# Varying a minibinder against prefoldin subunit 4

The surface this binder covers on prefoldin subunit 4, from core chlorophyte algae, is part helix and part strand. A helix dotted with acidic side chains runs beside a short, largely nonpolar hairpin, with another helix close by. The binder is a helical protein of 70 residues.

Target sequence: MATSVDVKLEDQQKINHFSRLNTRVHELEAQLAAKRSDAEDLEEAGNEVMLLDDETAPYVVGECLVHLPREQVEERLHTALDDTQAAIKGLEGDIRSVKAQMAELKTVLYAKFGNSINLEE

Starting binder: SSRRERIRAASEAMVAELEAYARQFEGDPGARGLVRVIREVIRELEGSEDRPLLWAFITVKMRIQKFEAQ

In silico complex, binder last:
């Protein structure tokens, strides 16, 4: 049976927008999981370098493996960790923003169409 | 198992992962330098008996991620 509420172009655009946001959230959540794993590895790598007996350690700079002073490797790992943590915070903010937009769209669409629609997440 | 055995197992796992990346990029002329440094890190991991060299592994993985994102 057809619903008693007509679907306007604006409503279809909202449904399409929700679908795109849902895809975006899944993409962002995968990136966040990867960055969190990177941060854990960088912390562990920093701990290992601090315990190294050698005065130098191999480190990738661009497309070269370079033996750098241990203290410089520690500093570069700390900088990489800081950058990774900043990326994590950025991704967390992006996810919150996209989820807030999805929640707003969900509220509007369900108020209008009720059980006539199912917004997949 | 001993600490040395755990370090060796970790190094073998890191080598296997890097070998897969080297194979993935081997036919890409834009990745020649990347493949070369991946293979250099593999040699370092294979030569280490009591150091996991996690920092070298992580830095090459980060370079791989940067290459894939461009």
């Amino acid at each position: 049976m057809a619903t008693s509420v007509d679907v306007k172009l604006e409503d279809q655009q909202k449904i399409n927008h929700f679908s795109r946001l849902n895809t975006r959230v899944h993409e962002l959540e995968a990136q966040l999981a990867a960055k969190r794993s990177d941060a854990e590895d960088l912390e562990e790598a920093g701990n290992e370098v601090m315990l190294l007996d050698d005065e130098t350690a191999p480190y990738v700079v661009g497309e070269c493996l370079v033996h750098l002073p241990r203290e410089q490797v520690e500093e570069r790992l700390h900088t990489a960790l800081d950058d990774t943590q900043a990326a994590i915070k950025g991704l967390e903010g992006d996810i919150r923003s996209v989820k807030a937009q999805m929640a707003e769209l969900k509220t509007v669409l369900y108020a209008k169409f009720g059980n006539s629609i199912n917004l997949e997440e | 198992s001993s600490r040395r055995e755990r370090i060796r197992a970790a190094s073998e796992a890191m080598v296997a992962e890097l070998e897969a990346y080297a194979r993935q990029f081997e036919g890409d002329p834009g990745a020649r330098g990347l493949v070369r440094v991946i293979r250099e890190v593999i040699r370092e991991l294979e030569g280490s008996e009591d150091r996991p060299l996690l920092w070298a592994f992580i830095t090459v993985k980060m370079r791989i991620q940067k290459f894939e994102a461009q």

All structures and binding effects here are computed predictions, and nothing has been measured. Each round makes changes to the binder and compares the result with the parent sequence, the best design up to that point.

1. Q: What does L54I do, where the binder's leucine in helix 3 rests against target E44, A45 and E48 and makes a backbone hydrogen bond to E48? A: The predicted effect is neutral, and the parent sequence stays. Isoleucine meets the same residues without the hydrogen bond, which suggests that either shape can cover this patch.

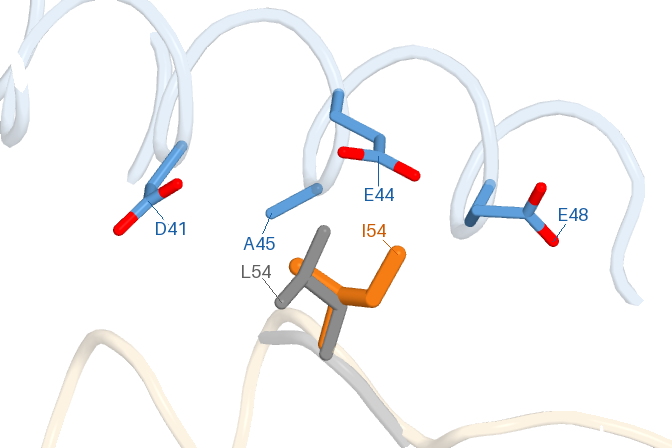
L54I beside target D41, E44, A45 and E48, with the old side chain gray, the new one orange and target residues blue. Only one of the repeated predictions is pictured each time, with dashes for its possible hydrogen bonds; the text goes by what most predictions agree on, which may be fewer bonds.

2. Q: How does A56L fare, replacing an alanine that only grazes target P58 and V60? A: It outperforms the parent sequence in silico by a wide margin and is carried forward. Leucine settles against target P58 and Y59, while binder L53 gains a backbone hydrogen bond to target E48 and binder T59 stops packing against target V60. The longer side chain probably fills nonpolar space that alanine leaves open.

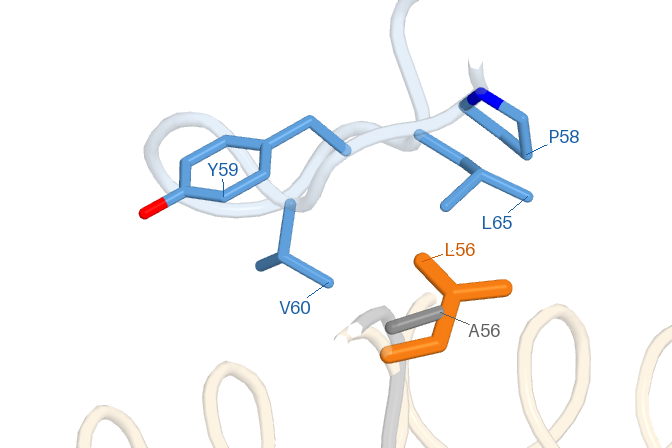
A56L with target P58, Y59, V60 and L65.

3. Q: Binder E44 touches target L65, and binder L56 meets target P58 and Y59. Binder L53 and R63 hydrogen-bond to target E48 and G62, respectively. What comes of E44M/L53N/L56M/R63Y? A: The variant is a poorer predicted binder. Both methionines reach target P58, with M56 trading target Y59 for L65. Binder N53 keeps the backbone bond, and Y63 lies against target V60, G62 and E63. Losing leucine's shape may hurt, but no change is tested separately.

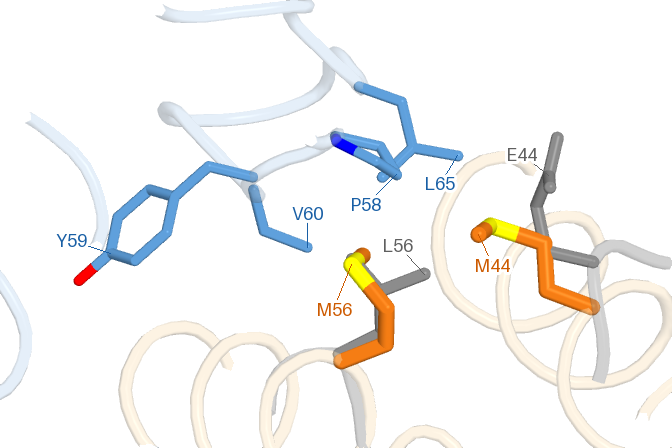
L56M and E44M near target P58, Y59, V60 and L65.

4. Q: What happens with I58V, at an isoleucine lying against target D41 and L42? A: The change is predicted to diminish binding sharply. No reliable placement of the binder emerges, so there are no new contacts to explain it. With these particular neighbors, the binder may depend on isoleucine's extra reach.

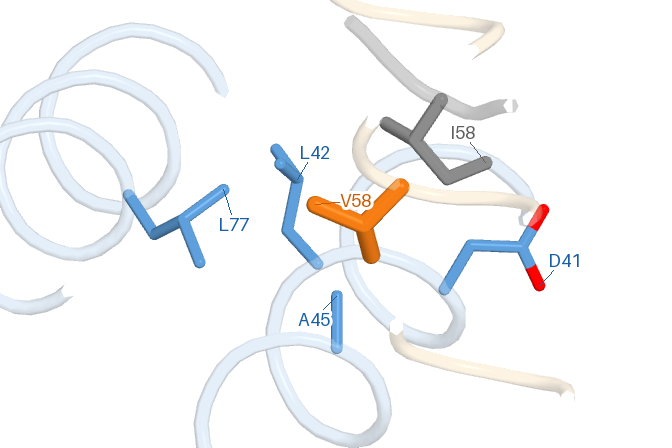
I58V overlaid on the parent sequence's pose, with target D41, L42, A45 and L77.

5. Q: And L56F, which puts an aromatic ring where leucine meets target P58 and Y59? A: The predicted effect is strongly negative. The binder's position on the target becomes uncertain. A rigid ring may be too bulky for the space, though that is only an inference.

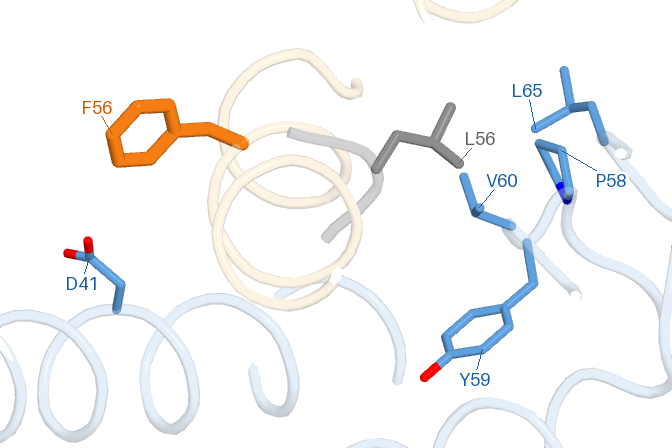
L56F overlaid on the parent sequence's pose, with target D41, P58, Y59, V60 and L65.

6. Q: In binder helix 2, E44 leans on target L65. What is the effect of E44G? A: This variant underperforms in silico. Glycine makes no lasting contact with the target, and binder P52 loses target E48, although binder K61 gains a salt bridge to target D38. Glycine's flexibility tends to destabilize helices, which could account for the result.

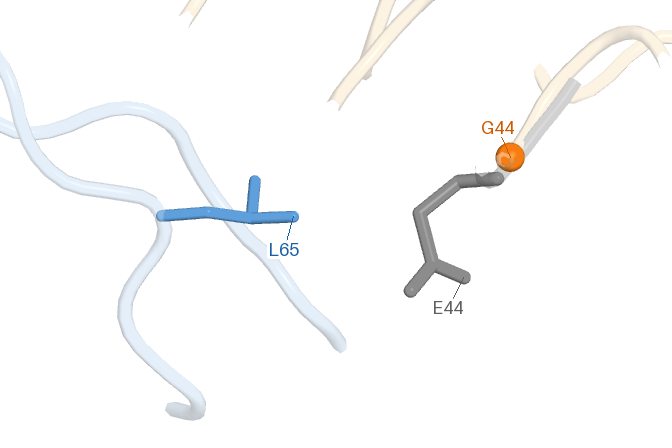
E44G next to target L65.

7. Q: Binder E40 also rests on target L65, so how does E40M compare? A: Predicted binding is essentially unchanged, and the change is not kept. Methionine touches target C64 instead, while binder V37 loses that same residue. One nonpolar contact may simply be standing in for another.

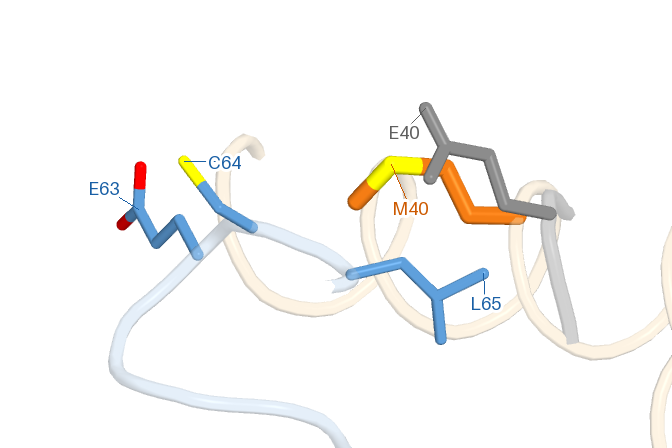
E40M with target E63, C64 and L65.

8. Q: What does L56P do to the design, given leucine's contacts with target P58 and Y59? A: It makes a poorer predicted binder. Proline only skims target V60 and L65, and binder P52 and L53 lose their interactions with target E48. The likely reasons are proline's short reach and the constraint it puts on the backbone.

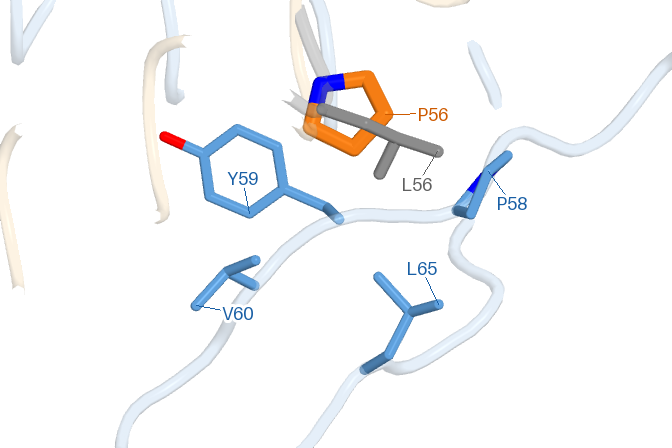
L56P beside target P58, Y59, V60 and L65.

9. Q: Binder T59 sits against target Y59 on the hairpin. What follows from T59W? A: The variant underperforms badly in silico. Tryptophan contacts target V60 instead, and helix 2 contacts rearrange: binder E40 hydrogen-bonds to the backbone of target L65, while binder V37 leaves target C64. The large ring probably prevents helix 3 from seating closely against the strand.

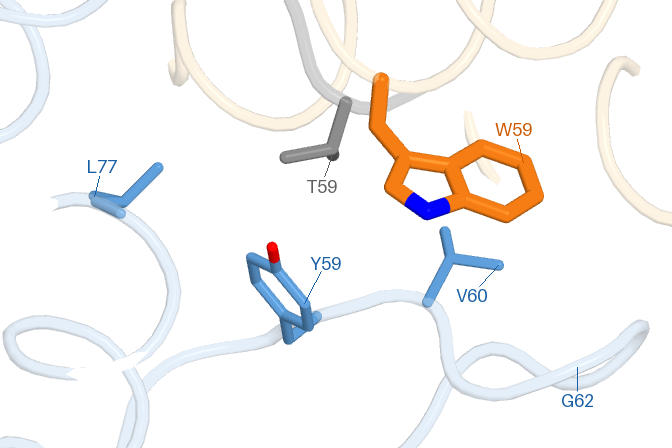
T59W with target Y59, V60, G62 and L77.

10. Q: How does L56V turn out, with valine replacing the leucine on target P58 and Y59? A: It is predicted to diminish binding greatly, and the complex has no dependable modelled arrangement. Valine is shorter, branches next to the backbone and is less suited to helices. Alongside alanine, phenylalanine and proline, it suggests that this site selects for shape as well as nonpolar character.

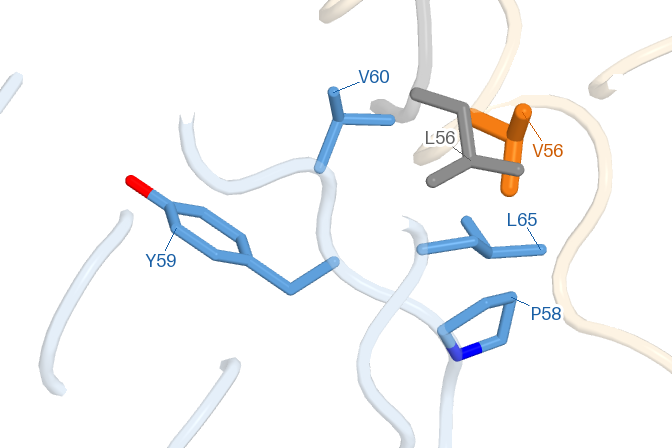
L56V near target P58, Y59, V60 and L65.

11. Q: Binder W55 spreads over target E48, V49, L52, A57, P58 and L77, and hydrogen-bonds to the backbone of P58. What does W55L bring? A: The predicted effect is positive, and this becomes the parent sequence. Leucine nestles among target A45, V49, P58, Y59, V73 and L77, with a backbone hydrogen bond to target E48. Binder V37 and V41 also pick up target L65. The smaller side chain seems to fit further into the groove between helices and hairpin, offsetting the loss of tryptophan's hydrogen bond.

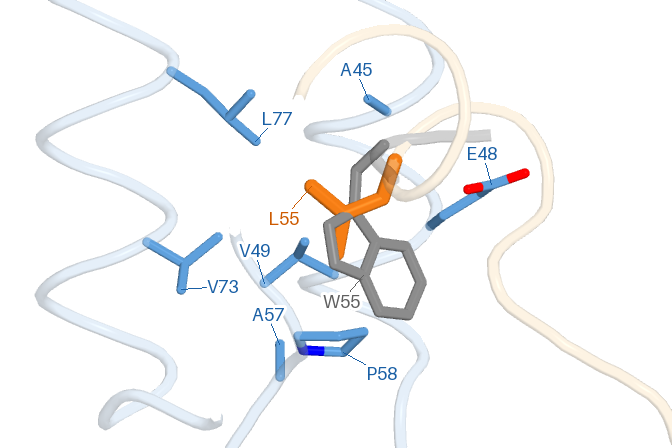
W55L among target A45, E48, V49, A57, P58, V73 and L77.

12. Q: Binder L55 now occupies that groove, with E40 on target L65, binder I58 on target D41 and L42, and binder Q65 hydrogen-bonded to target D38. What about E40F/L55M/I58R/Q65N? A: The result is a much poorer predicted binder, and its pose shifts. Phenylalanine keeps target L65, but methionine's packing shrinks to target A45 and V49. Arginine swaps target L42 for E44, and asparagine hardly reaches target D38. A less well filled groove is a plausible cause, though the changes cannot be judged individually.

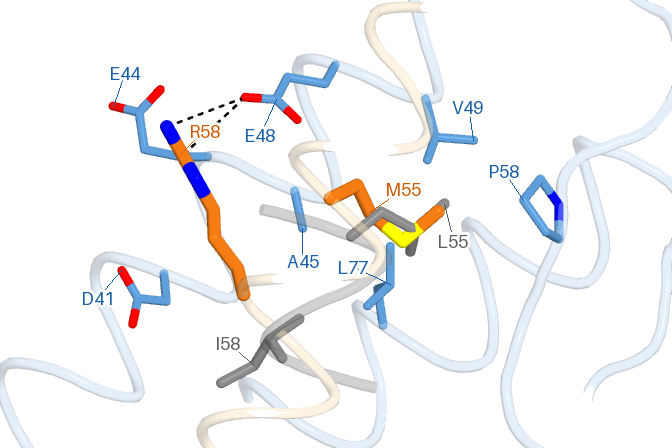
L55M and I58R with target D41, E44, A45, E48, V49, P58 and L77.

13. Q: Binder G33 brushes target E63, binder P52 meets target E48 and P58, binder L54 lies along the acidic helix, and binder Q65 bonds to target D38. How does G33N/P52G/L54P/Q65M perform? A: It underperforms heavily in silico. Asparagine gains a hydrogen bond to target E63, and glycine a backbone one to target E48. The new proline loses target D41 and the bond to E48, while methionine touches target D38 without bonding. Proline has no backbone NH to donate, so moving it from 52 to 54 may disturb the start of helix 3, among other possible causes.

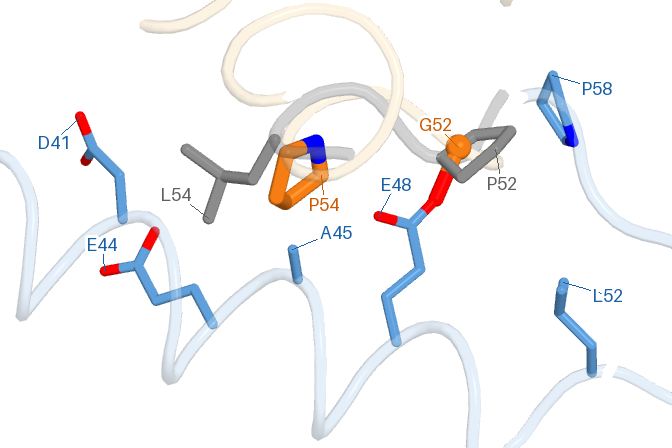
L54P and P52G beside target D41, E44, A45, E48, L52 and P58.

14. Q: Binder L53 and L54 make backbone hydrogen bonds to target E48, and binder F57 grazes target D41. Binder T59 touches target Y59 and V60, bonding to the latter's backbone. What does L53N/L54I/F57H/T59H do? A: The predicted effect is large and negative. Isoleucine keeps its bond, but asparagine does not, and binder H57 has no consistent partner. Binder H59 retains the packing without the hydrogen bond. Since L54I alone is neutral in round 1, suspicion falls on the other changes, including the added bulk at 59.

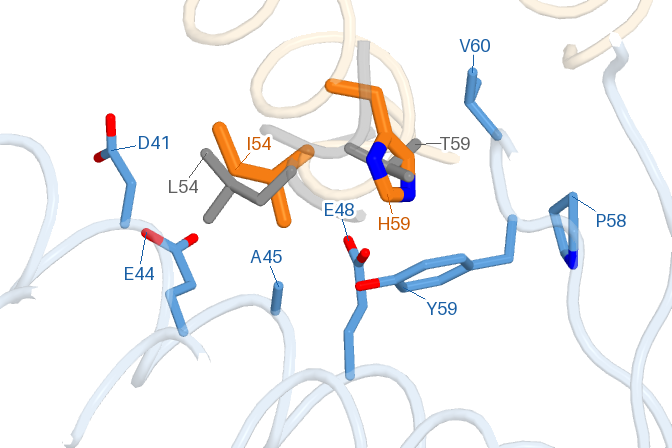
L54I and T59H with target D41, E44, A45, E48, P58, Y59 and V60.

15. Q: Binder L54 and I58 line the acidic helix, binder T59 holds target Y59 and V60, and binder R63 meets target V60 and G62. What is the outcome of L54T/I58V/T59S/R63E? A: The set is predicted to boost binding and is carried forward. Threonine adds a hydrogen bond to target E48 beside the backbone one, and valine keeps target D41 and L42. Serine and glutamate preserve the bonds to the backbones of target V60 and G62, respectively. The added polar contact may help, but the credit belongs to the group. I58V, so costly alone in round 4, is tolerated in this altered setting, and the contacts do not show why.

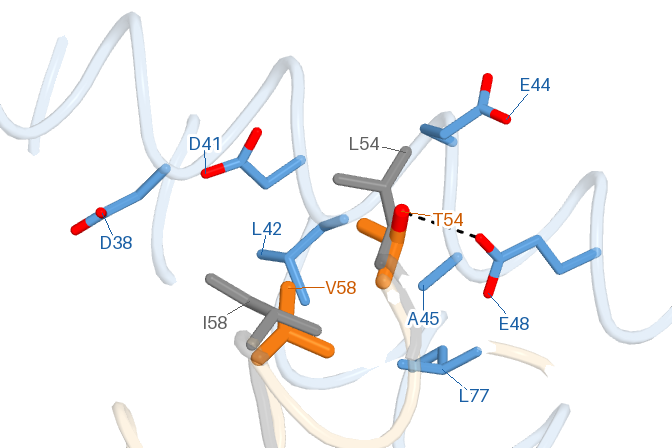
L54T and I58V near target D38, D41, L42, E44, A45, E48 and L77.

16. Q: Binder E40 touches target L65, binder R51 skims target P58, binder L53 bonds to target E48, and binder V58 meets target D41 and L42. Where does E40D/R51K/L53Y/V58L land? A: It is a poorer predicted binder than the parent sequence. Aspartate and lysine make no sustained target contact, and tyrosine only brushes target E48. Leucine keeps valine's partners, but binder Q65 loses its hydrogen bond to target D38. The missing hydrogen bonds may explain the decline, without singling out any change.

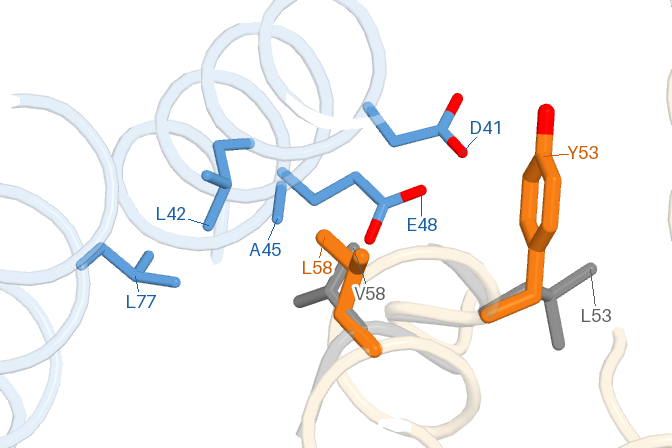
V58L and L53Y with target D41, L42, A45, E48 and L77.

The best design overall comes from round 15 and carries L54T/W55L/A56L/I58V/T59S/R63E. It is a far better predicted binder than the start, with a confidently modelled interface.

Final binder: SSRRERIRAASEAMVAELEAYARQFEGDPGARGLVRVIREVIRELEGSEDRPLTLLFVSVKMEIQKFEAQ

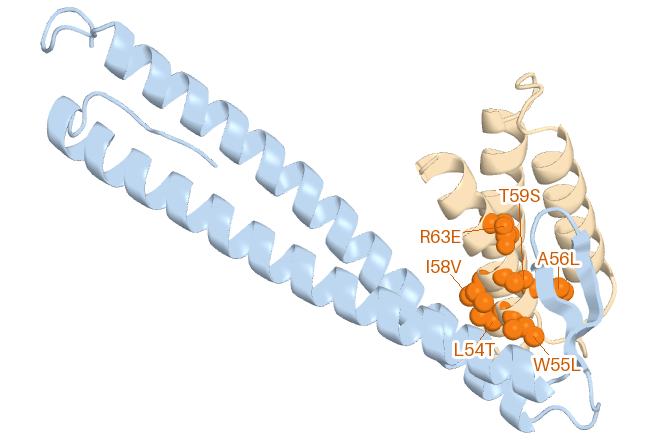
The final complex, with the target pale blue, the binder pale orange and side chains that differ from the start as orange spheres.

The predictions favor an interface carried by binder helix 3, with leucines at 55 and 56, each supported by a change tested alone. L55 fills the groove lined by target A45, V49, Y59, V73 and L77, while binder L56 covers target P58 and L65. From helix 2, binder V37 and E40 add packing against the hairpin.

Around that core, the favored design uses polar contacts. The binder backbone at 53 to 55 and the side chain of T54 bond to target E48. A small hydroxyl residue at 59, serine or threonine, bonds to the backbone of target V60, and binder E63 to that of target G62. Binder K61 and Q65 engage target D38. Binder position 58 suits a branched nonpolar residue, with valine succeeding only alongside other changes.

The predictions argue against alanine, valine, proline or phenylalanine at binder position 56, tryptophan at 55 or 59, and glycine at 44. Less certainly, because they appear only in combinations, proline at 54, arginine at 58 and histidine at 59 are also disfavored.